Mutations in a minibinder against a Niastella response regulator receiver

The target is a response regulator receiver from Niastella.

Target sequence: MVEVKSDEHTKYPKIILHIDDDQDDRYLVRKVIDNIDPSIVLREAQDGKKAIDFLNQARLFGDLPCLIILDLNMPVMDGYDTYKGISKDEVFSSIPIVIFTTSRDENELKYWEDKNIEIVSKPASFEEFTMSVKRILGYFSPVKNK

Starting binder sequence: SEEEAYREAKRKEWRSQARGILAGELPDAEVVFIWKQAKHLIKDEGVDDPVLIALYPIADKAYKPIMARVKRENQ

This is the structural model for those sequences.
């Protein structure tokens, strides 16, 4: 049994919620995060409805994520509706959200820019994909040392 | 031309990816990424470059056992 080490500066693992309907993208993000920082606990939701269900349960048990990575193009409940559902809740609205999407549509980019929400386009190379994930993980870092 | 130079640079990249997959030298995540990009370029973007079209079945053959293993581990 392999024991996951949590270092001494965190009492509980950092939890990230990744919301994306594409199983390959969920796999890729998971493997890249595991390689960057295996102490991160990644939770996955296939759509916005499942994401909201997770957040309601996480609130009840005190396991709220410190970061939400949100894809825009999902069936049933897309990323826009998911954001609205999260942002209208007093507790969930305080969780940082980063949009991670294939879109390069200027209207979509402007929509999120106007809300001061970071949007990161999924790049075309694996090296850049890894670097994009590293950048996304920086959004929940509380240290502002220089 | 700039267009031809760009196209040849992409072909070089795709050949390198194919070699890496065939040699077993790439991490599984990179294989899945290559597969997904190749599929997207062919199916959604309509790219018909012969090197890309040759890459896709190589990536697909490597992709399938990776995701089959992932499915088993999640059970």
């Amino acid at each position: 049994m392999v024991e996951v080490k949590s270092d001494e500066h965190t009492k509980y693992p950092k939890i990230i919620l990744h919301i994306d309907d594409d199983q390959d993208d969920r796999y890729l993000v998971r493997k890249v995060i595991d390689n960057i920082d295996p102490s991160i606990v990644l939770r996955e939701a296939q759509d916005g409805k499942k994401a909201i269900d997770f957040l309601n349960q996480a609130r009840l048990f005190g396991d709220l994520p410190c970061l939400i990575i949100l894809d825009l193009n999902m069936p049933v409940m897309d990323g826009y509706d998911t954001y609205k559902g999260i942002s209208k809740d007093e507790v969930f609205s305080s969780i940082p959200i980063v949009i991670f999407t294939t879109s390069r549509d200027e209207n979509e980019l402007k929509y999120w820019e106007d809300k001061n929400i970071e949007i990161v386009s999924k790049p075309a190379s694996f090296e850049e994909f890894t670097m994009s994930v590293k950048r996304i993980l920086g959004y929940f870092s509380p240290v502002k040392n220089k | 031309s700039e267009e031809e130079a760009y196209r040849e640079a992409k072909r070089k990249e795709w050949r390198s990816q194919a070699r890496g997959i065939l040699a077993g030298e790439l991490p599984d995540a990179e294989v899945v990424f290559i597969w997904k990009q190749a599929k997207h370029l062919i199916k959604d973007e309509g790219v018909d470059d012969p090197v890309l079209i040759a890459l896709y079945p190589i990536a697909d053959k490597a992709y399938k056992p990776i995701m089959a293993r992932v499915k088993r581990e999640n059970q």

All structures and effects described here are computed, and none has been confirmed by experiment.

1. The binder mutations E30K and K36S are together predicted to impair binding. In helix 2 of the starting design, K36 forms salt bridges with the target's D22 and D25, whereas serine, short and uncharged, holds no steady contact. K30 still rests on target F126 and adds a salt bridge to E127, and binder V32 and W35 gain contact with target D24. These gains probably fail to repay the loss of the lysine at 36.

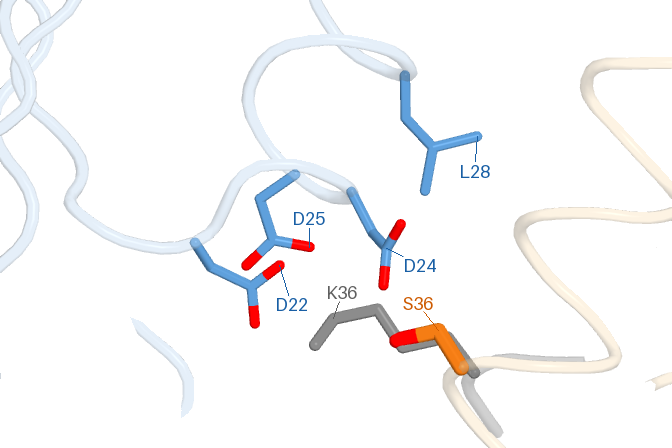
K36S beside target D22, D24, D25 and L28, with the old side chain in gray, the new one in orange and target residues in blue. These views use one predicted model apiece and draw its polar contacts as dashes; only those that persist from model to model count as bonds in the text.

2. F33L with V70S is predicted to be harmless, though no improvement on the starting design. Leucine keeps the contacts of phenylalanine with target L28, A124, S125, F126 and F129, so this largely nonpolar patch seems able to accept an aliphatic side chain. In helix 3, S70 stays against target Y27 and adds a hydrogen bond to R30, while binder I66 also meets Y27. Neither mutation is kept.

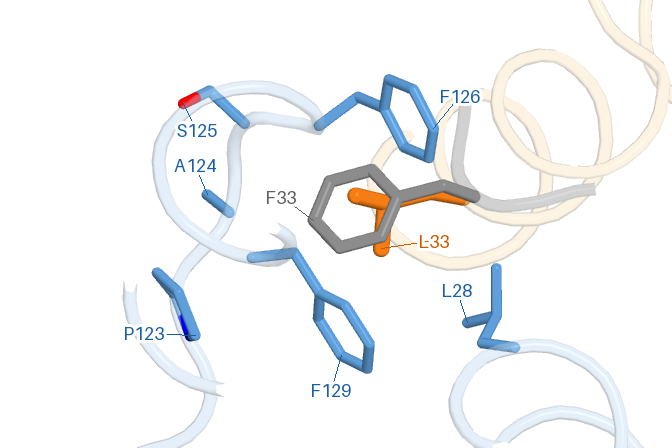
F33L among target L28, P123, A124, S125, F126 and F129.

3. A29G and Q37E are predicted to destabilize the complex severely. Binder A29 ordinarily lies against target K31 and F126, and Q37 against A124, but the mutant cannot be placed reliably on the target. Glycine removes a methyl group and tends to loosen helices, and glutamate brings negative charge to an already acidic site. Either could be responsible.

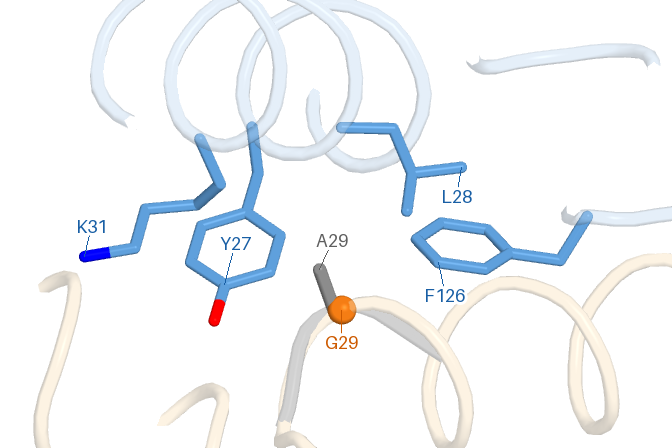
A29G, laid onto the earlier design's pose, near target Y27, L28, K31 and F126.

4. The mutant carrying A29I and Y63K is expected to bind about as well as the starting design. Isoleucine retains target K31 and F126 and also reaches the target's V32. In helix 3, Y63 lies against target D24 and hydrogen-bonds to it; lysine substitutes a salt bridge, and binder W35 gains contact with the same aspartate. One polar link may simply replace another, and the starting design stays.

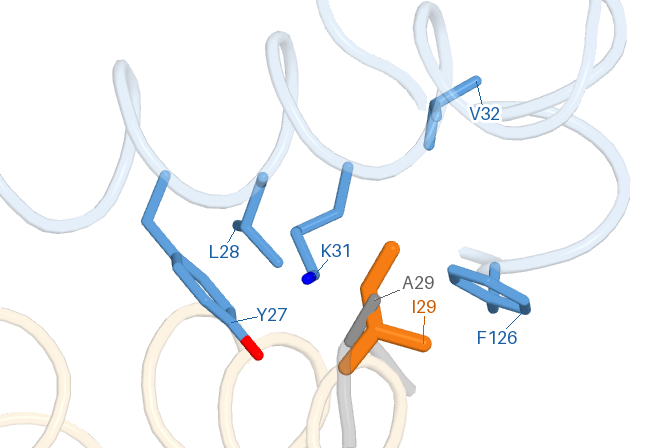
A29I with target Y27, L28, K31, V32 and F126.

5. Combining F33Y and V70M is predicted to be harmful. Tyrosine preserves the contacts of F33 and adds a hydrogen bond to the backbone of target P123, while methionine remains on target Y27. No lost contact explains the decline. Burying a hydroxyl group or fitting a longer side chain at 70 may cost more than the new bond returns.

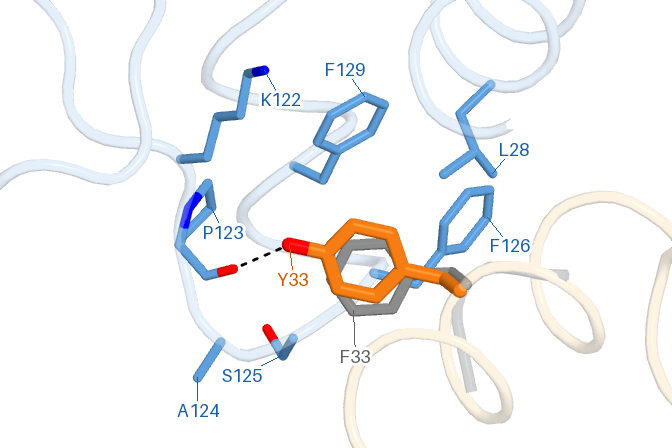
F33Y amid target L28, K122, P123, A124, S125, F126 and F129.

6. L22K and K39R are predicted to improve binding. Neither position, 22 in helix 1 or 39 in helix 2, touches the target steadily before or after, so direct contacts offer no explanation. The added positive charge might suit the acidic site from a distance. Both mutations are carried forward in what is now the best design so far.

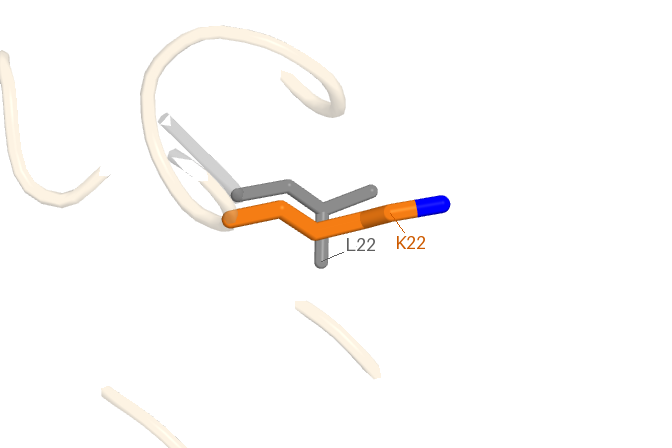
L22K, with no target residue near enough to be drawn.

7. With K64N and M67R, the mutant is expected to be a weaker binder than the best design so far. M67 in helix 3 lies against target Q23 and Y27, but arginine only grazes Q23. Position 64 makes no steady contact in either form. Binder V70 gains target Q23, and binder E73 forms salt bridges with target R30 and K31, yet these apparently do not make up for losing methionine's packing on the aromatic ring.

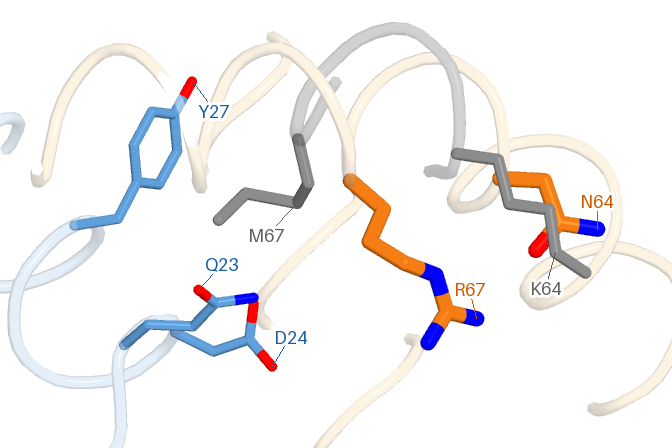
M67R and K64N near target Q23, D24 and Y27.

8. E30R, F33L and Y63H together are predicted to impair binding greatly. No dependable pose emerges to show what becomes of the contacts of binder E30 with target F126, F33 with the nonpolar patch, or Y63 with target D24. Since F33L is tolerated in mutant 2, suspicion falls on the other mutations or on the combination.

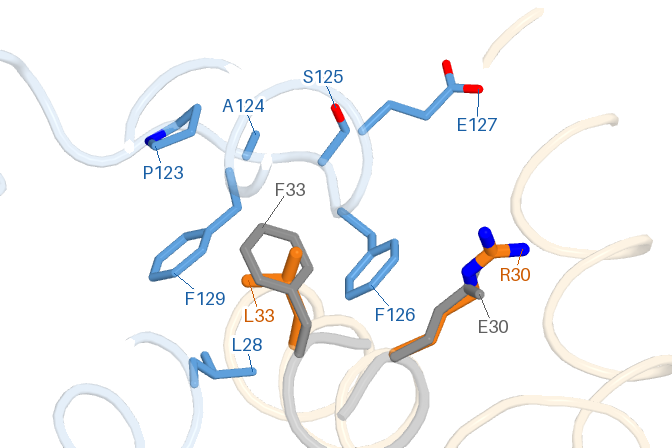
F33L and E30R with target L28, P123, A124, S125, F126, E127 and F129.

9. A large destabilization is predicted for D28L, E30W and Y63K. Beforehand, binder D28 only brushes target Y27, E30 rests on F126 and Y63 bonds to D24; afterwards the binder's placement is too uncertain to interpret. Y63K is tolerated in mutant 4, so replacing two acidic residues of helix 2 with hydrophobic ones is a plausible, though unproven, cause.

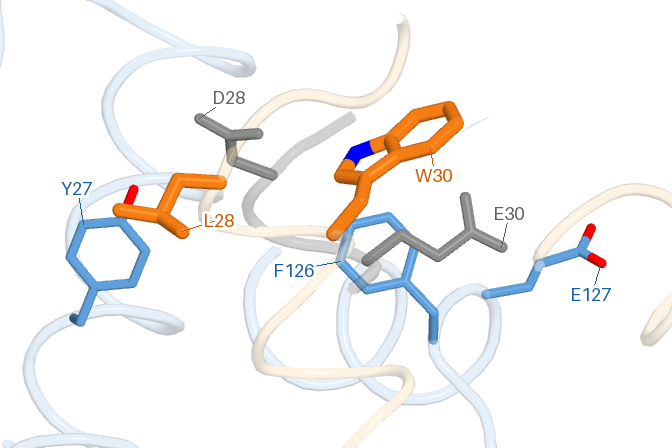
E30W and D28L beside target Y27, F126 and E127.

10. S16T, V51E and P57K are predicted to stabilize the complex. Position 16 in helix 1 and positions 51 and 57 in helix 3 have no lasting contact with the target in either design. The benefit may arise within the binder, since lysine suits a helix better than proline does, but the mutations cannot be separated. All three join the best design so far.

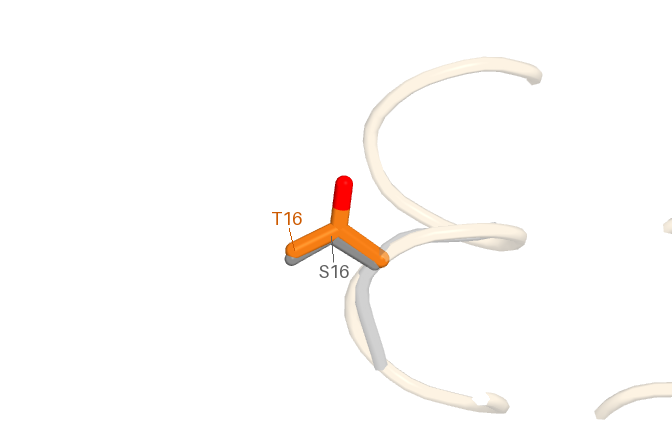
S16T, which has no target residue close enough to show.

11. The mutant with A29Y, W35Y and V70I is expected to be a much weaker binder. Tyrosine at 29 adds target Y27 to the existing contacts with K31 and F126. Position 35 still skims target D24, and 70 remains on Y27. Binder V32 gains D24, but M67 loses Y27. The large ring at 29 may disturb the way both helices gather around that target tyrosine.

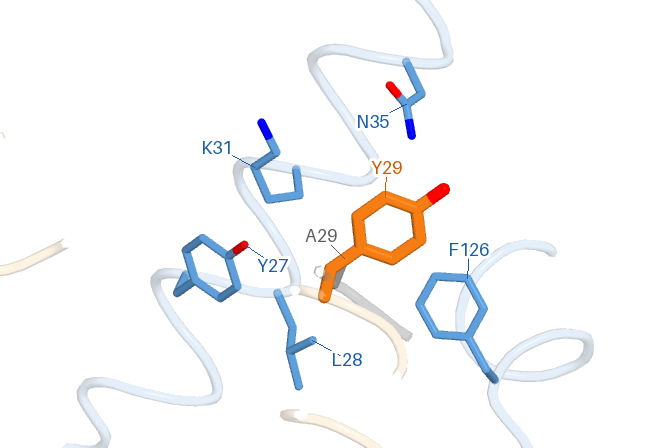
A29Y near target Y27, L28, K31, N35 and F126.

12. D28E paired with P65I is predicted to be helpful. Glutamate, like the aspartate it replaces, only just reaches target Y27, and position 65 makes no steady contact. Binder M67 even loses target Q23, so the contacts do not account for the gain. Removing another proline may steady helix 3, and glutamate is generally a better helix former than aspartate. Both mutations are retained in the best design so far.

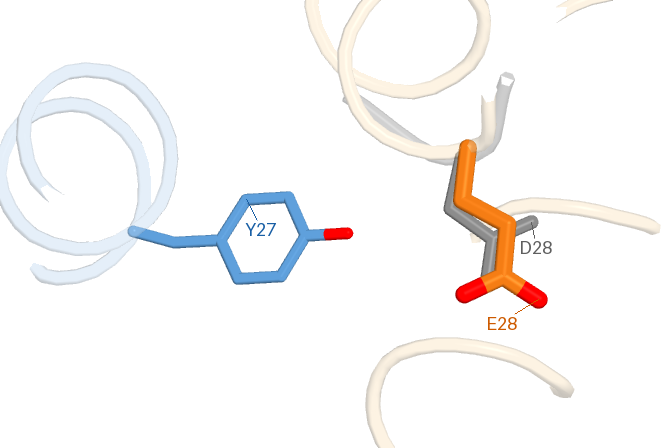
D28E next to target Y27.

13. E30V, Q37M and V70G are predicted to be very harmful. V30 still meets target F126 and M37 still meets A124, but glycine at 70 gives up Y27. That is the visible loss, and it suggests that position 70 needs a side chain, even one as small as the serine of mutant 2. Valine and glycine may also weaken their helices.

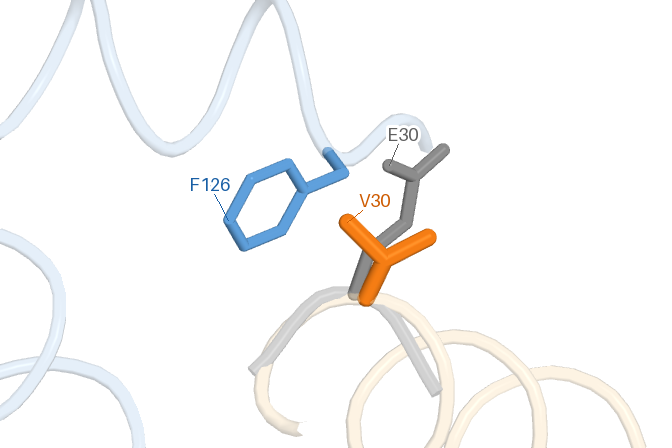
E30V against target F126.

14. R11K and A54E are predicted to leave binding essentially unchanged. Position 11 in helix 1 and position 54 in helix 3 form no steady target contacts before or after, which is consistent with the neutral result. The mutations are not carried forward.

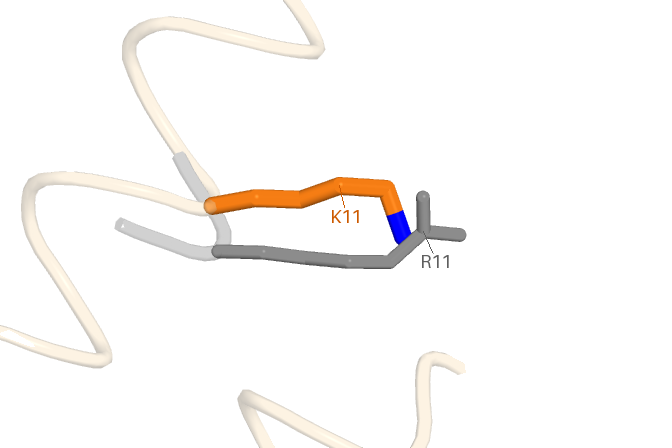
R11K, with no target residue within drawing range.

15. Binding is predicted to be sharply impaired by V32A, Q37N and M67P. Binder V32 spans target Y27 and L28, whereas alanine keeps only Y27. Asparagine scarcely reaches target A124, and proline at 67 loses Y27 and probably distorts helix 3. The binder shifts, and V70 also leaves Y27. A new hydrogen bond from binder E28 to Y27, with packing of W35 on target D24 and K36 on D25, appears to be poor compensation.

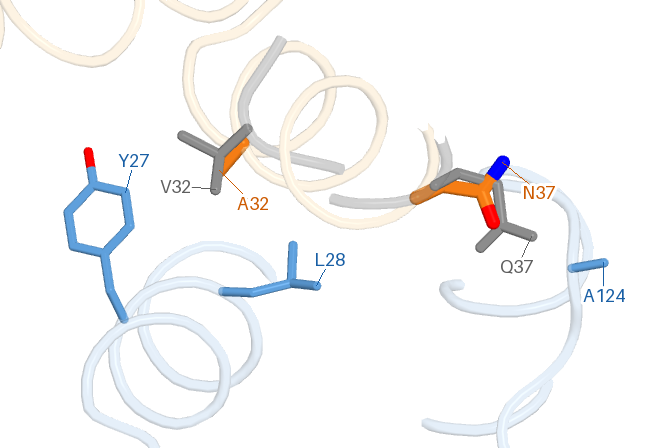
V32A and Q37N with target Y27, L28 and A124.

16. E30Y and I66L are predicted to destabilize the complex markedly. Tyrosine takes over the contact of glutamate with target F126, and leucine that of isoleucine with target Y27, so the contacts leave the decline unexplained. Every mutant that replaces E30 fares worse, which hints that glutamate is preferred, although other mutations always accompany the replacement.

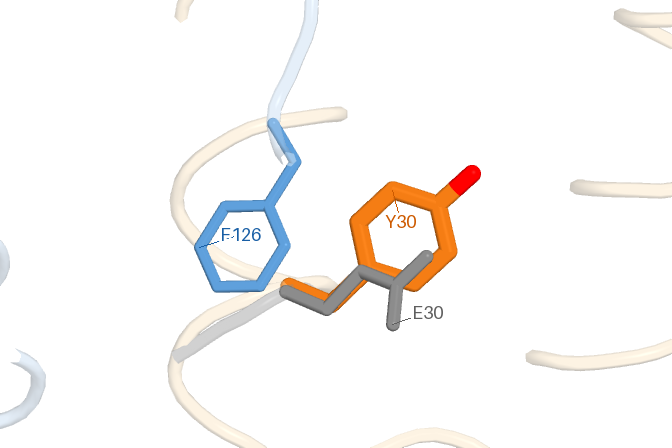
E30Y beside target F126.

17. A29Q with Y63W is expected to give a far weaker binder. Glutamine keeps target K31 and F126, and tryptophan both packs against target D24 and hydrogen-bonds to it. The contact partners are unchanged and give no clear cause. Position 29 may favor a compact nonpolar group, as the tolerated isoleucine and unfavorable tyrosine also suggest, or the indole may fit poorly at 63.

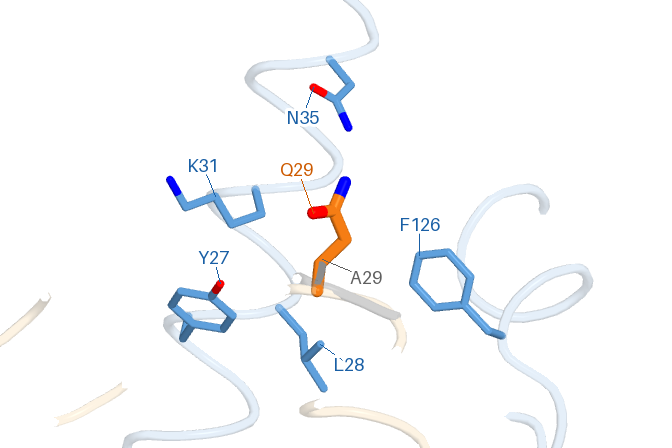
A29Q among target Y27, L28, K31, N35 and F126.

18. The pair F33A and Q37R is predicted to do great harm, and the mutant has no trustworthy pose. Alanine is presumably too small to fill the space F33 occupies among target L28, A124, S125, F126 and F129. Arginine also replaces the glutamine resting on target A124, so the loss cannot be assigned to the missing ring alone.

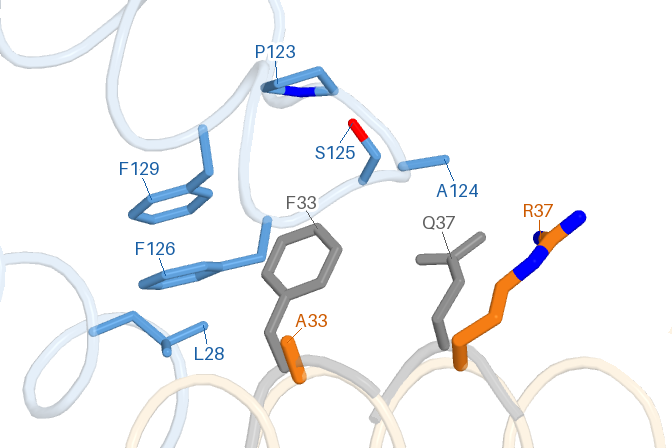
F33A and Q37R near target L28, P123, A124, S125, F126 and F129.

19. F33L and M67F are predicted to impair binding. Leucine again keeps the target partners of F33. Phenylalanine at 67 retains target Y27 and adds Q23, to which binder Y63 now forms a hydrogen bond. The extra contacts bring no net benefit. A rigid ring may fit less well than flexible methionine, or leucine may carry a cost that is masked in mutant 2.

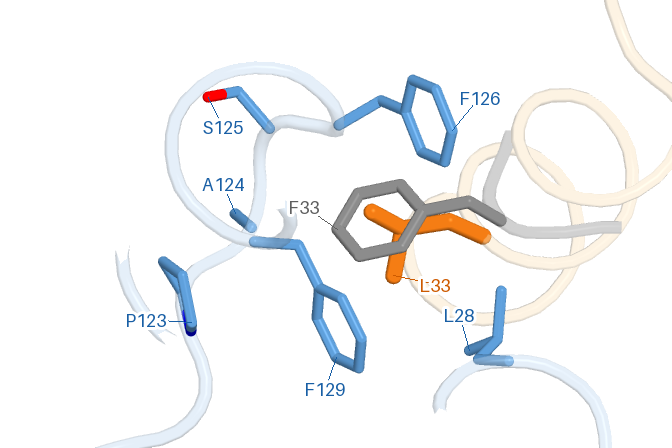
F33L set among target L28, P123, A124, S125, F126 and F129.

The best design overall is mutant 12, which carries S16T, L22K, D28E, K39R, V51E, P57K and P65I. It has a confidently modelled interface and is expected to be a much stronger binder than the starting design.

Final binder sequence: SEEEAYREAKRKEWRTQARGIKAGELPEAEVVFIWKQARHLIKDEGVDDPELIALYKIADKAYKIIMARVKRENQ

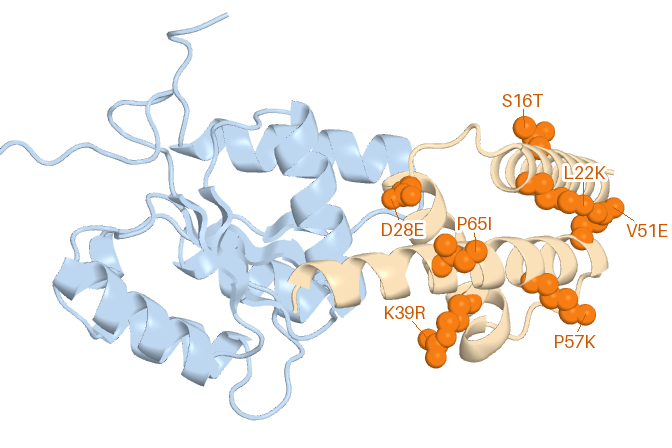
The final complex, with the target in pale blue, the binder in pale orange and the side chains that differ from the start as orange spheres.

Against this target, the predictions favor an interface carried by helices 2 and 3. Binder position 33 calls for a large nonpolar side chain against target L28, A124, S125, F126 and F129, preferably phenylalanine, with leucine tolerated in one combination. Around it, the favored residues are a compact nonpolar one at 29, glutamate at 30, valine at 32 and glutamine at 37. Target Y27 is best covered by binder V32, I66, M67 and V70. The acidic part of the site suits lysine at 36, paired with target D22, and a hydrogen-bond donor at 63, preferably tyrosine, facing target D24.

The predictions disfavor glycine or proline at contact positions, cutting back the side chains at 32, 33 or 36, and replacing E30 or Q37, although all of this rests on combined mutations. Bulkier residues and extra contacts are no assurance of better predicted binding. The computed gains come from keeping the central residues and changing positions with little or no target contact, including the removal of two prolines from helix 3.